Target: sulfurtransferase complex subunit TusB, from Oceanospirillales.

Target sequence: MTTLHTINKPSQSSPALSYAQSALLPGDTLLFIEDGVFSLIENSQSCDIIKTLHDQHAITALLPDVRARGLNNRLPEWVTLVDYDRFVELTETHAKTLSWT

Starting nanobody (VHH), numbered sequentially along the chain: QVQLQESGGGLVQPGGSLRLSCAASGFTFKYYAMSWVRQAPGEGREWVSGISSVDGYTDYADSVKGRFTIARDNVKNTLYLLMDSLKSDDTAVYYCAKAAGNYDNIKSEEFDSWGQGTQVTVSS

Folding the sequences together gives this model.
């Protein structure tokens, strides 16, 4: 009964994360894609907010999007990087996927 | 520093069962995909099974699928391999392996840390 929430906009330019946060249920996973990965830069205000969710939710980022933006060494350890194959598998292990923009 | 300590190996008859454990310390276990890798005498290392850090997704080499079960306990920082229906071809040193970086690709052979291994011997 879990949901995979994708977020493709950074918190500076969109309320997507705020809306997704209000919809989170136990066992749900956040996956940051495209420009959304900028919210995860270590020691940023947005990253600090997202870290408060990590105790109850997996926080993931799409590895190709992280690499394309040069962020490989700028994300915290608790953000799990997933490639396209793992993204497909995540959609299969969660009952549904919701996209927030 | 990362430490991985395997245990639970031993001598067993074909058709028997063993449970391997890997105690992990020196890193935040729950952030990393984990794998079992084995090496038979005179052979290279063979990936056996892996388990995700995110959703508990598991996968297995074809040679062990249906007979082995990987599991993890993120509270006890322990990785397990339940081995059933053991065959002589399963004789090997079994290693616990930590994924390199925080990548959740359980079939990747990019590991940055290994245990000392535990010997499993299946004798006819």
């Amino acid at each position: 009964m879990t949901t995979l929430h994708t977020i493709n906009k950074p918190s500076q330019s969109s309320p997507a994360l705020s809306y997704a946060q209000s919809a989170l249920l136990p066992g749900d996973t956040l996956l940051f894609i495209e420009d959304g990965v900028f919210s995860l830069i270590e020691n940023s205000q947005s990253c600090d907010i997202i870290k408060t969710l990590h105790d109850q939710h997996a926080i993931t980022a799409l590895l190709p999007d992280v690499r394309a933006r040069g962020l490989n060494n700028r994300l915290p350890e608790w953000v799990t990087l997933v490639d396209y194959d793992r993204f497909v598998e995540l959609t299969e292990t969660h009952a549904k996927t919701l996209s927030w923009t | 520093q990362v430490q991985l300590q395997e245990s639970g190996g031993g001598l067993v008859q074909p058709g028997g069962s063993l449970r391997l454990s890997c105690a992990a310390s020196g890193f935040t276990f729950k952030y990393y995909a984990m794998s079992w890798v084995r090496q038979a005498p005179g052979e290279g290392r063979e990936w056996v099974s892996g388990i995700s850090s995110v959703d508990g997704y598991t996968d297995y080499a074809d040679s062990v699928k249906g007979r082995f079960t990987i599991a993890r306990d993120n509270v006890k920082n322990t990785l397990y391999l339940l081995m059933d229906s053991l065959k002589s071809d399963d004789t090997a040193v079994y290693y616990c392996a930590k994924a390199a970086g925080n990548y959740d690709n359980i079939k990747s052979e990019e590991f940055d840390s290994w245990g000392q291994g535990t010997q499993v011997t299946v004798s006819s």

All structures and binding effects described here are computed predictions, and none has been measured.

## Mutant 1: Val54Tyr

The Val54Tyr mutant's affinity for the target is estimated to be lower than that of the running best, here the starting design. In CDR2, Val54 rests against target Thr60, Thr80 and Leu90. Tyrosine keeps these contacts and reaches target Ala58, but binder Ser52 loses its hydrogen bond to target Arg86, and binder Asp55 loses its contact with Leu90 and its hydrogen bond to target Thr93. The larger ring probably displaces its neighbours.

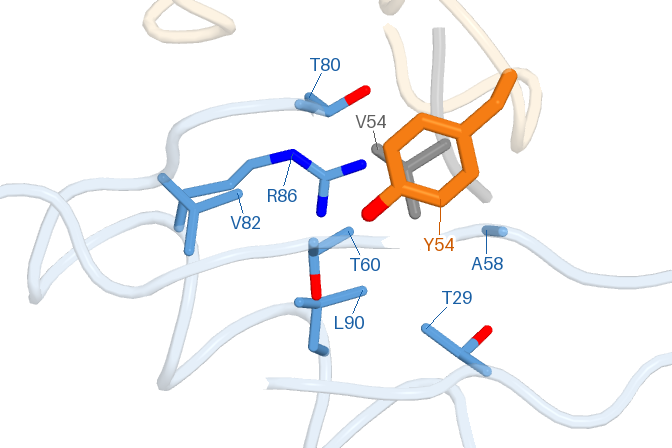
Val54Tyr, with the old side chain in gray, the new one in orange and target residues, including Ala58, Thr60, Thr80 and Leu90, in blue. Here and below, any dashes link polar atoms that lie close in one sampled model; some don't hold up in repeat predictions, and the text doesn't count them.

## Mutant 2: Lys30Arg

Introduced into the binder, Lys30Arg leaves predicted affinity about the same. Lys30 in CDR1 has no stable partner on the target, whereas arginine hydrogen-bonds to target His54. The added bond brings no clear benefit, and lysine stays.

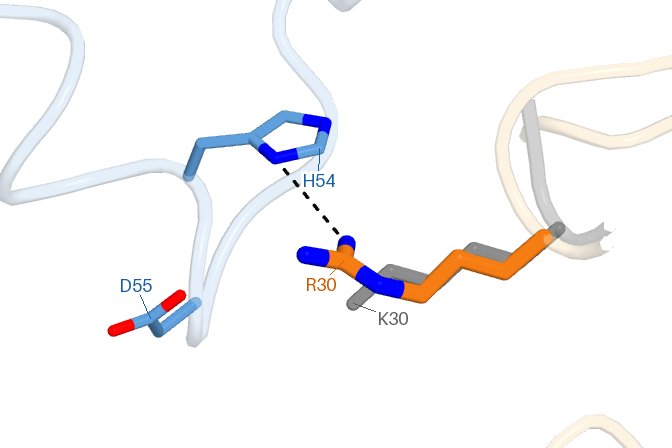
Lys30Arg with target His54 and Asp55.

## Mutant 3: Tyr57Phe

Modelled binding by the Tyr57Phe mutant resembles that of the running best. Tyr57 in CDR2 lies against target Arg86 and Glu89, while phenylalanine keeps only the Glu89 contact. The hydroxyl appears to contribute little, but removing it gains nothing, so tyrosine is retained.

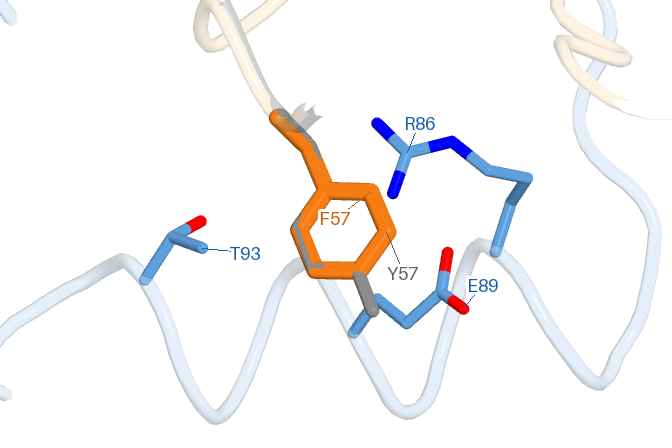
Tyr57Phe with target Arg86, Glu89 and Thr93.

## Mutant 4: Asn105Gly

The binder is changed by Asn105Gly, with no net effect on predicted binding. Asn105 in CDR3 only grazes target Asp83. Glycine gives up that contact, while binder Tyr103 settles against Asp83 and hydrogen-bonds to it. These changes may offset each other or simply matter little, and the mutation is not kept.

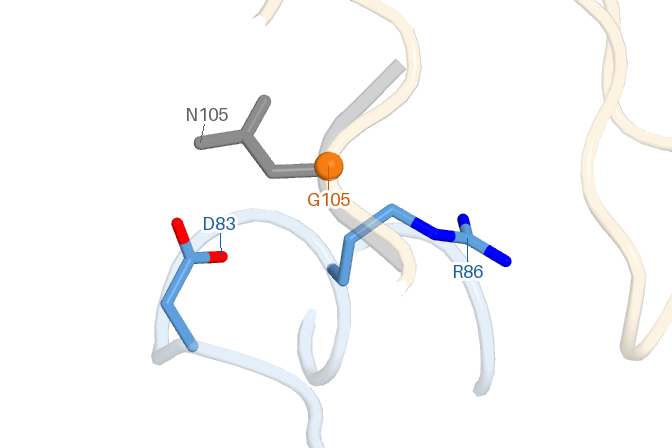
Asn105Gly with target Asp83 and Arg86.

## Mutant 5: Asn102Met

The prediction for Asn102Met is that it is probably a worse binder. Asn102 in CDR3 hydrogen-bonds to the backbone of target Glu77 and Val79. It also sits against target Leu81, joined to it by a main-chain hydrogen bond. Methionine cannot be placed reliably in the model, so its contacts are unknown. A likely problem is that its nonpolar side chain cannot replace the amide's bonds to the target backbone.

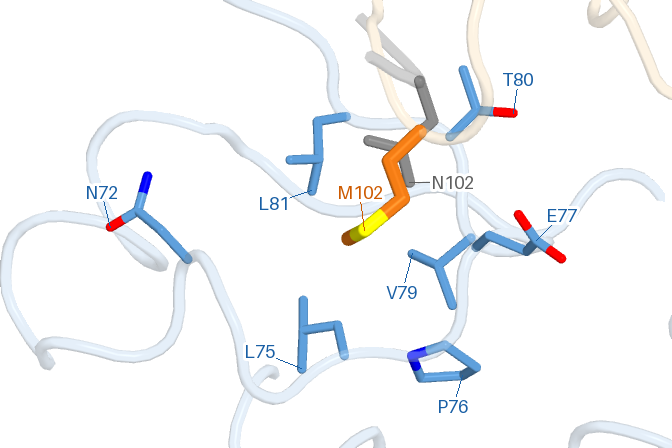
Asn102Met with nearby target residues, including Glu77, Val79 and Leu81.

## Mutant 6: Ser53Leu

The Ser53Leu mutant's affinity is estimated to fall below that of the running best. Ser53 in CDR2 just brushes target Thr80, and leucine makes fuller contact with it. The contacts do not explain the decline, and serine stays.

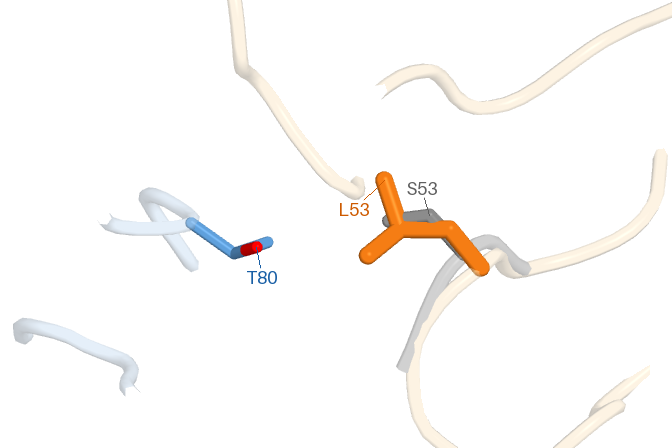
Ser53Leu with target Thr80.

## Mutant 7: Asp55Gly

Introduced into the binder, Asp55Gly compromises predicted affinity. This CDR2 aspartate forms a salt bridge with target Arg86, lies against target Leu90 and Thr93, and hydrogen-bonds to Thr93. Glycine only skims these residues, and binder Ser52 also loses its bond to Arg86.

Elsewhere, binder Tyr31 gains a hydrogen bond to target His54, and binder Val54 gains contact with target Ala58 and a bond from its backbone to Arg86. These apparently cannot make up for the missing carboxylate beside a positive charge.

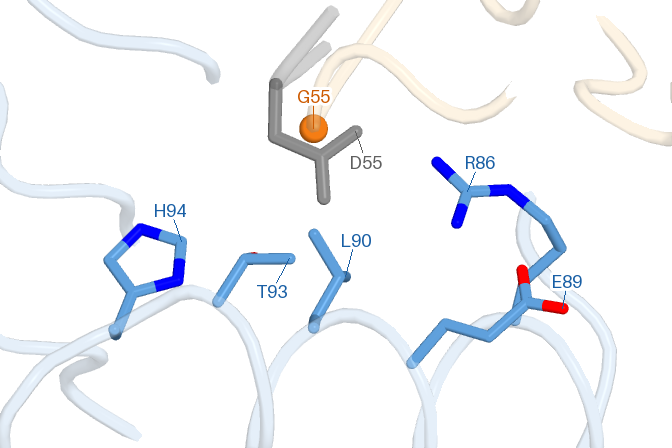
Asp55Gly with nearby target residues, including Arg86, Leu90 and Thr93.

## Mutant 8: Asp104Trp

Computed binding by the Asp104Trp mutant trails far behind that of the running best. Asp104 in CDR3 contacts target Thr80, pairs backbone to backbone with target Leu81, and holds target Arg86 through both a salt bridge and a hydrogen bond from its own main chain. Tryptophan's position is left uncertain. It removes the negative charge and is probably too bulky for this closely fitted site.

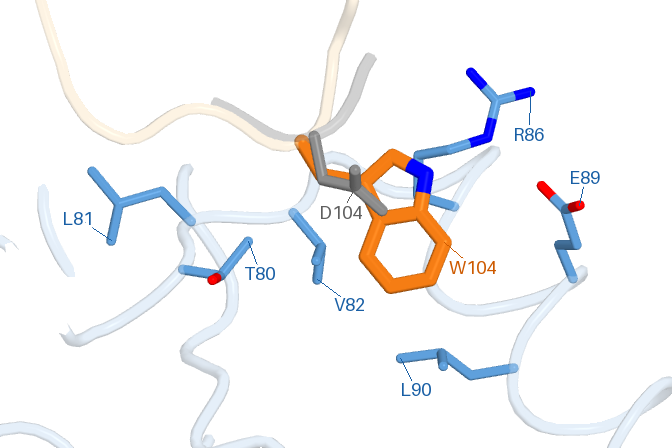
Asp104Trp with nearby target residues, including Thr80, Leu81 and Arg86.

## Mutant 9: Ile106Pro

The binder is changed by Ile106Pro, and predicted binding is enhanced. Ile106 in CDR3 makes no lasting contact with the target, and proline only lightly meets target Arg86. Binder Tyr31 trades packing against target His54 for a hydrogen bond to it, while binder Tyr103 leaves target Leu81 to contact and hydrogen-bond to target Asp83.

Because proline restricts the backbone, the gain may come from steadying the loop in a suitable shape. This mutant becomes the running best.

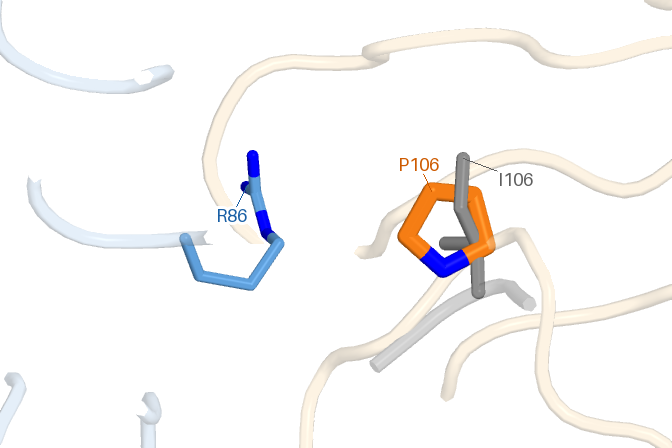
Ile106Pro with target Arg86.

## Mutant 10: Lys30Arg

On the Ile106Pro background, Lys30Arg is predicted to be a roughly neutral change. Binder Lys30 now forms a salt bridge with target Asp55, and arginine does the same. Either positive side chain seems to serve, so the running best is unchanged.

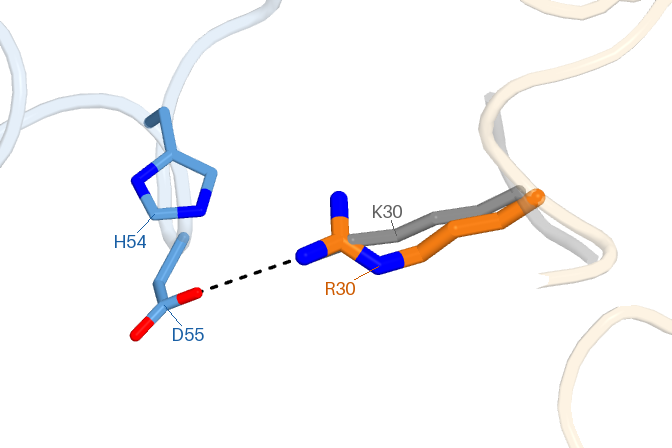
Lys30Arg beside target His54 and Asp55.

## Mutant 11: Tyr103Leu

The Tyr103Leu mutant's affinity is estimated to be higher than that of the running best. Tyr103 in CDR3 touches target Leu63 and Asp83 and hydrogen-bonds to the latter. Leucine gives up Asp83 and nestles against target Leu63, Leu81 and Val82. A branched aliphatic side chain appears to suit this hydrophobic patch well enough to outweigh the lost bond. Tyr103Leu is carried forward with Ile106Pro.

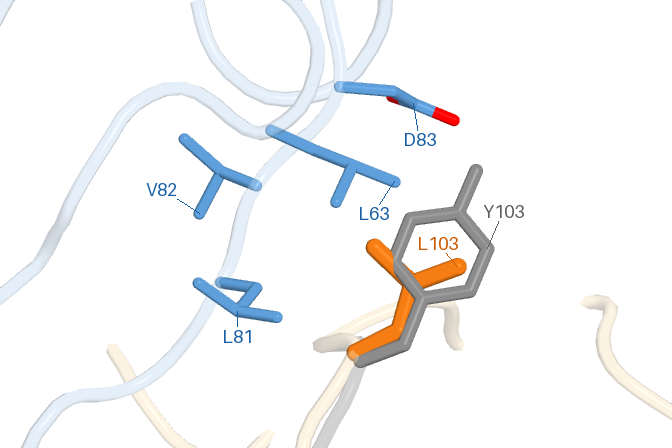
Tyr103Leu with target Leu63, Leu81, Val82 and Asp83.

## Mutant 12: Asp104Glu

Introduced into the binder, Asp104Glu severely compromises predicted affinity. Glutamate preserves the contact with target Thr80, the main-chain pairing with target Leu81 and the salt bridge with target Arg86, but its backbone no longer bonds to Arg86. Binder Leu103 loses target Leu63 and Val82, and binder Tyr57 loses target Thr93 while gaining a hydrogen bond to target Glu89.

The extra methylene probably shifts the loop. Together with Asp104Trp, this suggests that the site needs aspartate's short reach, and that charge alone is not enough.

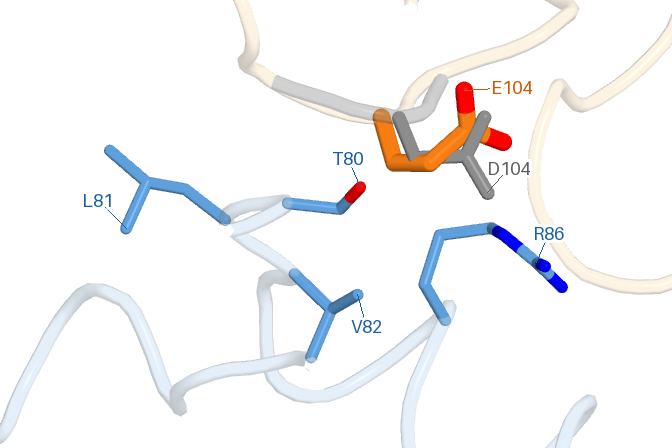
Asp104Glu with target Thr80, Leu81, Val82 and Arg86.

## Mutant 13: Lys107Arg

Modelled binding by the Lys107Arg mutant surpasses that of the running best. Lys107 in CDR3 has no persistent target contact, whereas arginine forms a salt bridge with Glu89 on a target helix. Since the charge is unchanged, the benefit likely comes from arginine's longer reach and its guanidinium group, which pairs well with carboxylates. Lys107Arg joins Tyr103Leu/Ile106Pro in the running best.

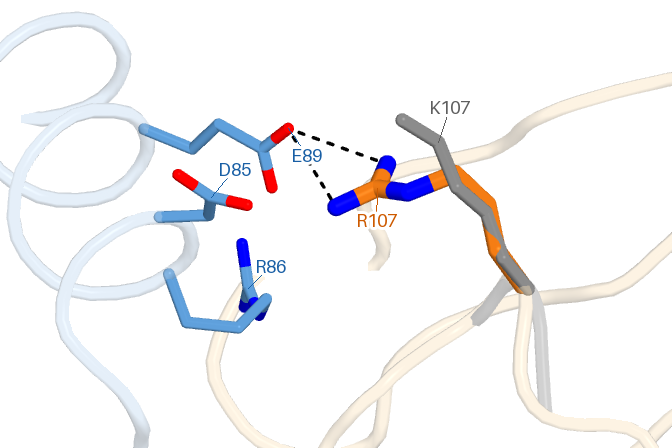
Lys107Arg with target Asp85, Arg86 and Glu89.

## Mutant 14: Lys30Arg

The updated binder is changed by Lys30Arg, and no net effect on binding is expected. Arginine keeps lysine's salt bridge with target Asp55 and adds hydrogen bonds to the side chain and backbone of target His54. As before, the swap brings no advantage, perhaps because polar bonds here merely replace bonds to water. Lysine stays.

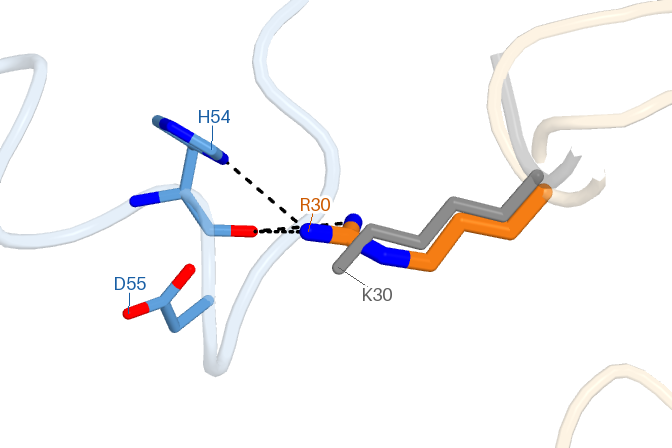
Lys30Arg near target His54 and Asp55.

## Mutant 15: Ala99Val

Ala99Val is predicted to make a worse binder. Neither alanine nor valine at this CDR3 position stays in contact with the target. However, binder Lys30 loses its salt bridge with target Asp55, while binder Tyr31 gains packing against target His54. The effect is probably indirect, with the branched side chain disturbing how the loops sit together. Alanine is retained.

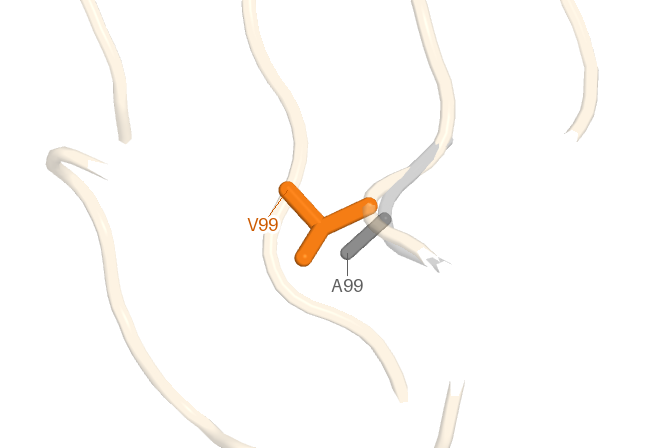
Ala99Val, with no target residue close enough to be drawn.

## Mutant 16: Ser52Asn

The Ser52Asn mutant's affinity is estimated to be much lower than that of the running best. Ser52 in CDR2 hydrogen-bonds to target Arg86, which asparagine scarcely contacts. Binder Asp55 also loses its packing against target Leu90, and binder Tyr57 loses target Thr93. The small hydroxyl seems to fit where a larger amide unsettles the surrounding loop, and serine stays.

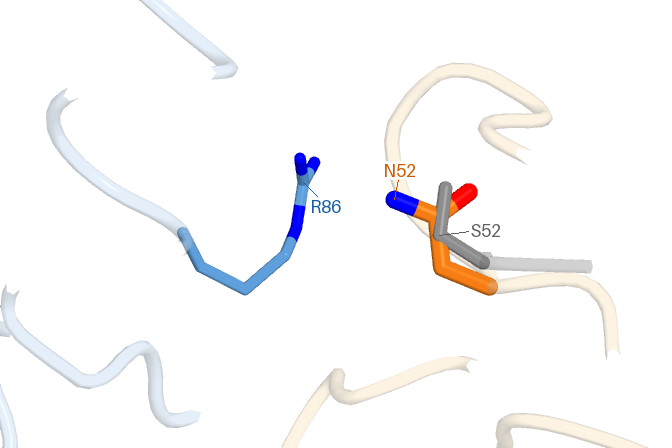
Ser52Asn with target Arg86.

## Overall best design

The best design is Tyr103Leu/Ile106Pro/Lys107Arg, with all its mutations in CDR3. It is predicted to bind far better than the starting nanobody, and its interface is modelled with confidence.

Final sequence: QVQLQESGGGLVQPGGSLRLSCAASGFTFKYYAMSWVRQAPGEGREWVSGISSVDGYTDYADSVKGRFTIARDNVKNTLYLLMDSLKSDDTAVYYCAKAAGNLDNPRSEEFDSWGQGTQVTVSS

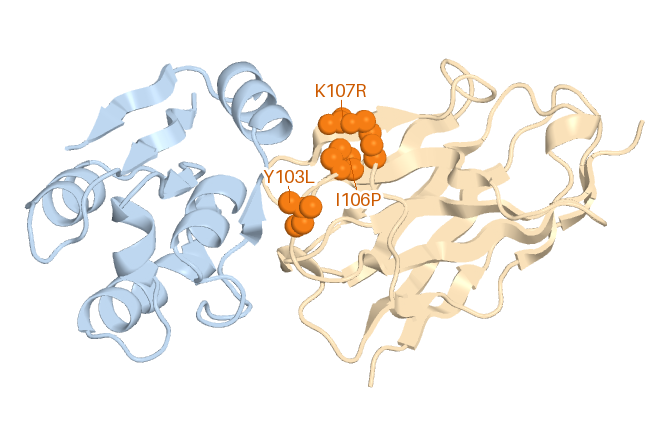
The whole final complex, with the target in pale blue, the binder in pale orange and the Tyr103Leu/Ile106Pro/Lys107Arg side chains as orange spheres.

## What TusB wants from a binder

The predictions favor short polar side chains around target Arg86: serine at binder position 52 and aspartate at 55 and 104. They also favor a CDR3 whose backbone pairs with the target strand at Leu81, with binder Asn102 offering an amide to the neighbouring target backbone.

Around this core, the preferred binder has compact hydrophobic residues, with Val54 against target Thr60, Thr80 and Leu90, and Leu103 against target Leu63, Leu81 and Val82. Binder Pro106 probably shapes the loop, and binder Arg107 supplies a positive partner for target Glu89. In CDR1, Tyr31 and Tyr32 together cover target His54, Glu77 and Trp78, though neither is varied here. Binder position 30 accepts lysine or arginine, and position 57 tyrosine or phenylalanine.

The predictions argue against adding bulk at binder positions 52, 53, 54 and 99, removing the polar groups at 55 and 102, or lengthening Asp104, even to glutamate. Added contacts do not reliably help, especially when they come at the expense of the existing network around target Arg86.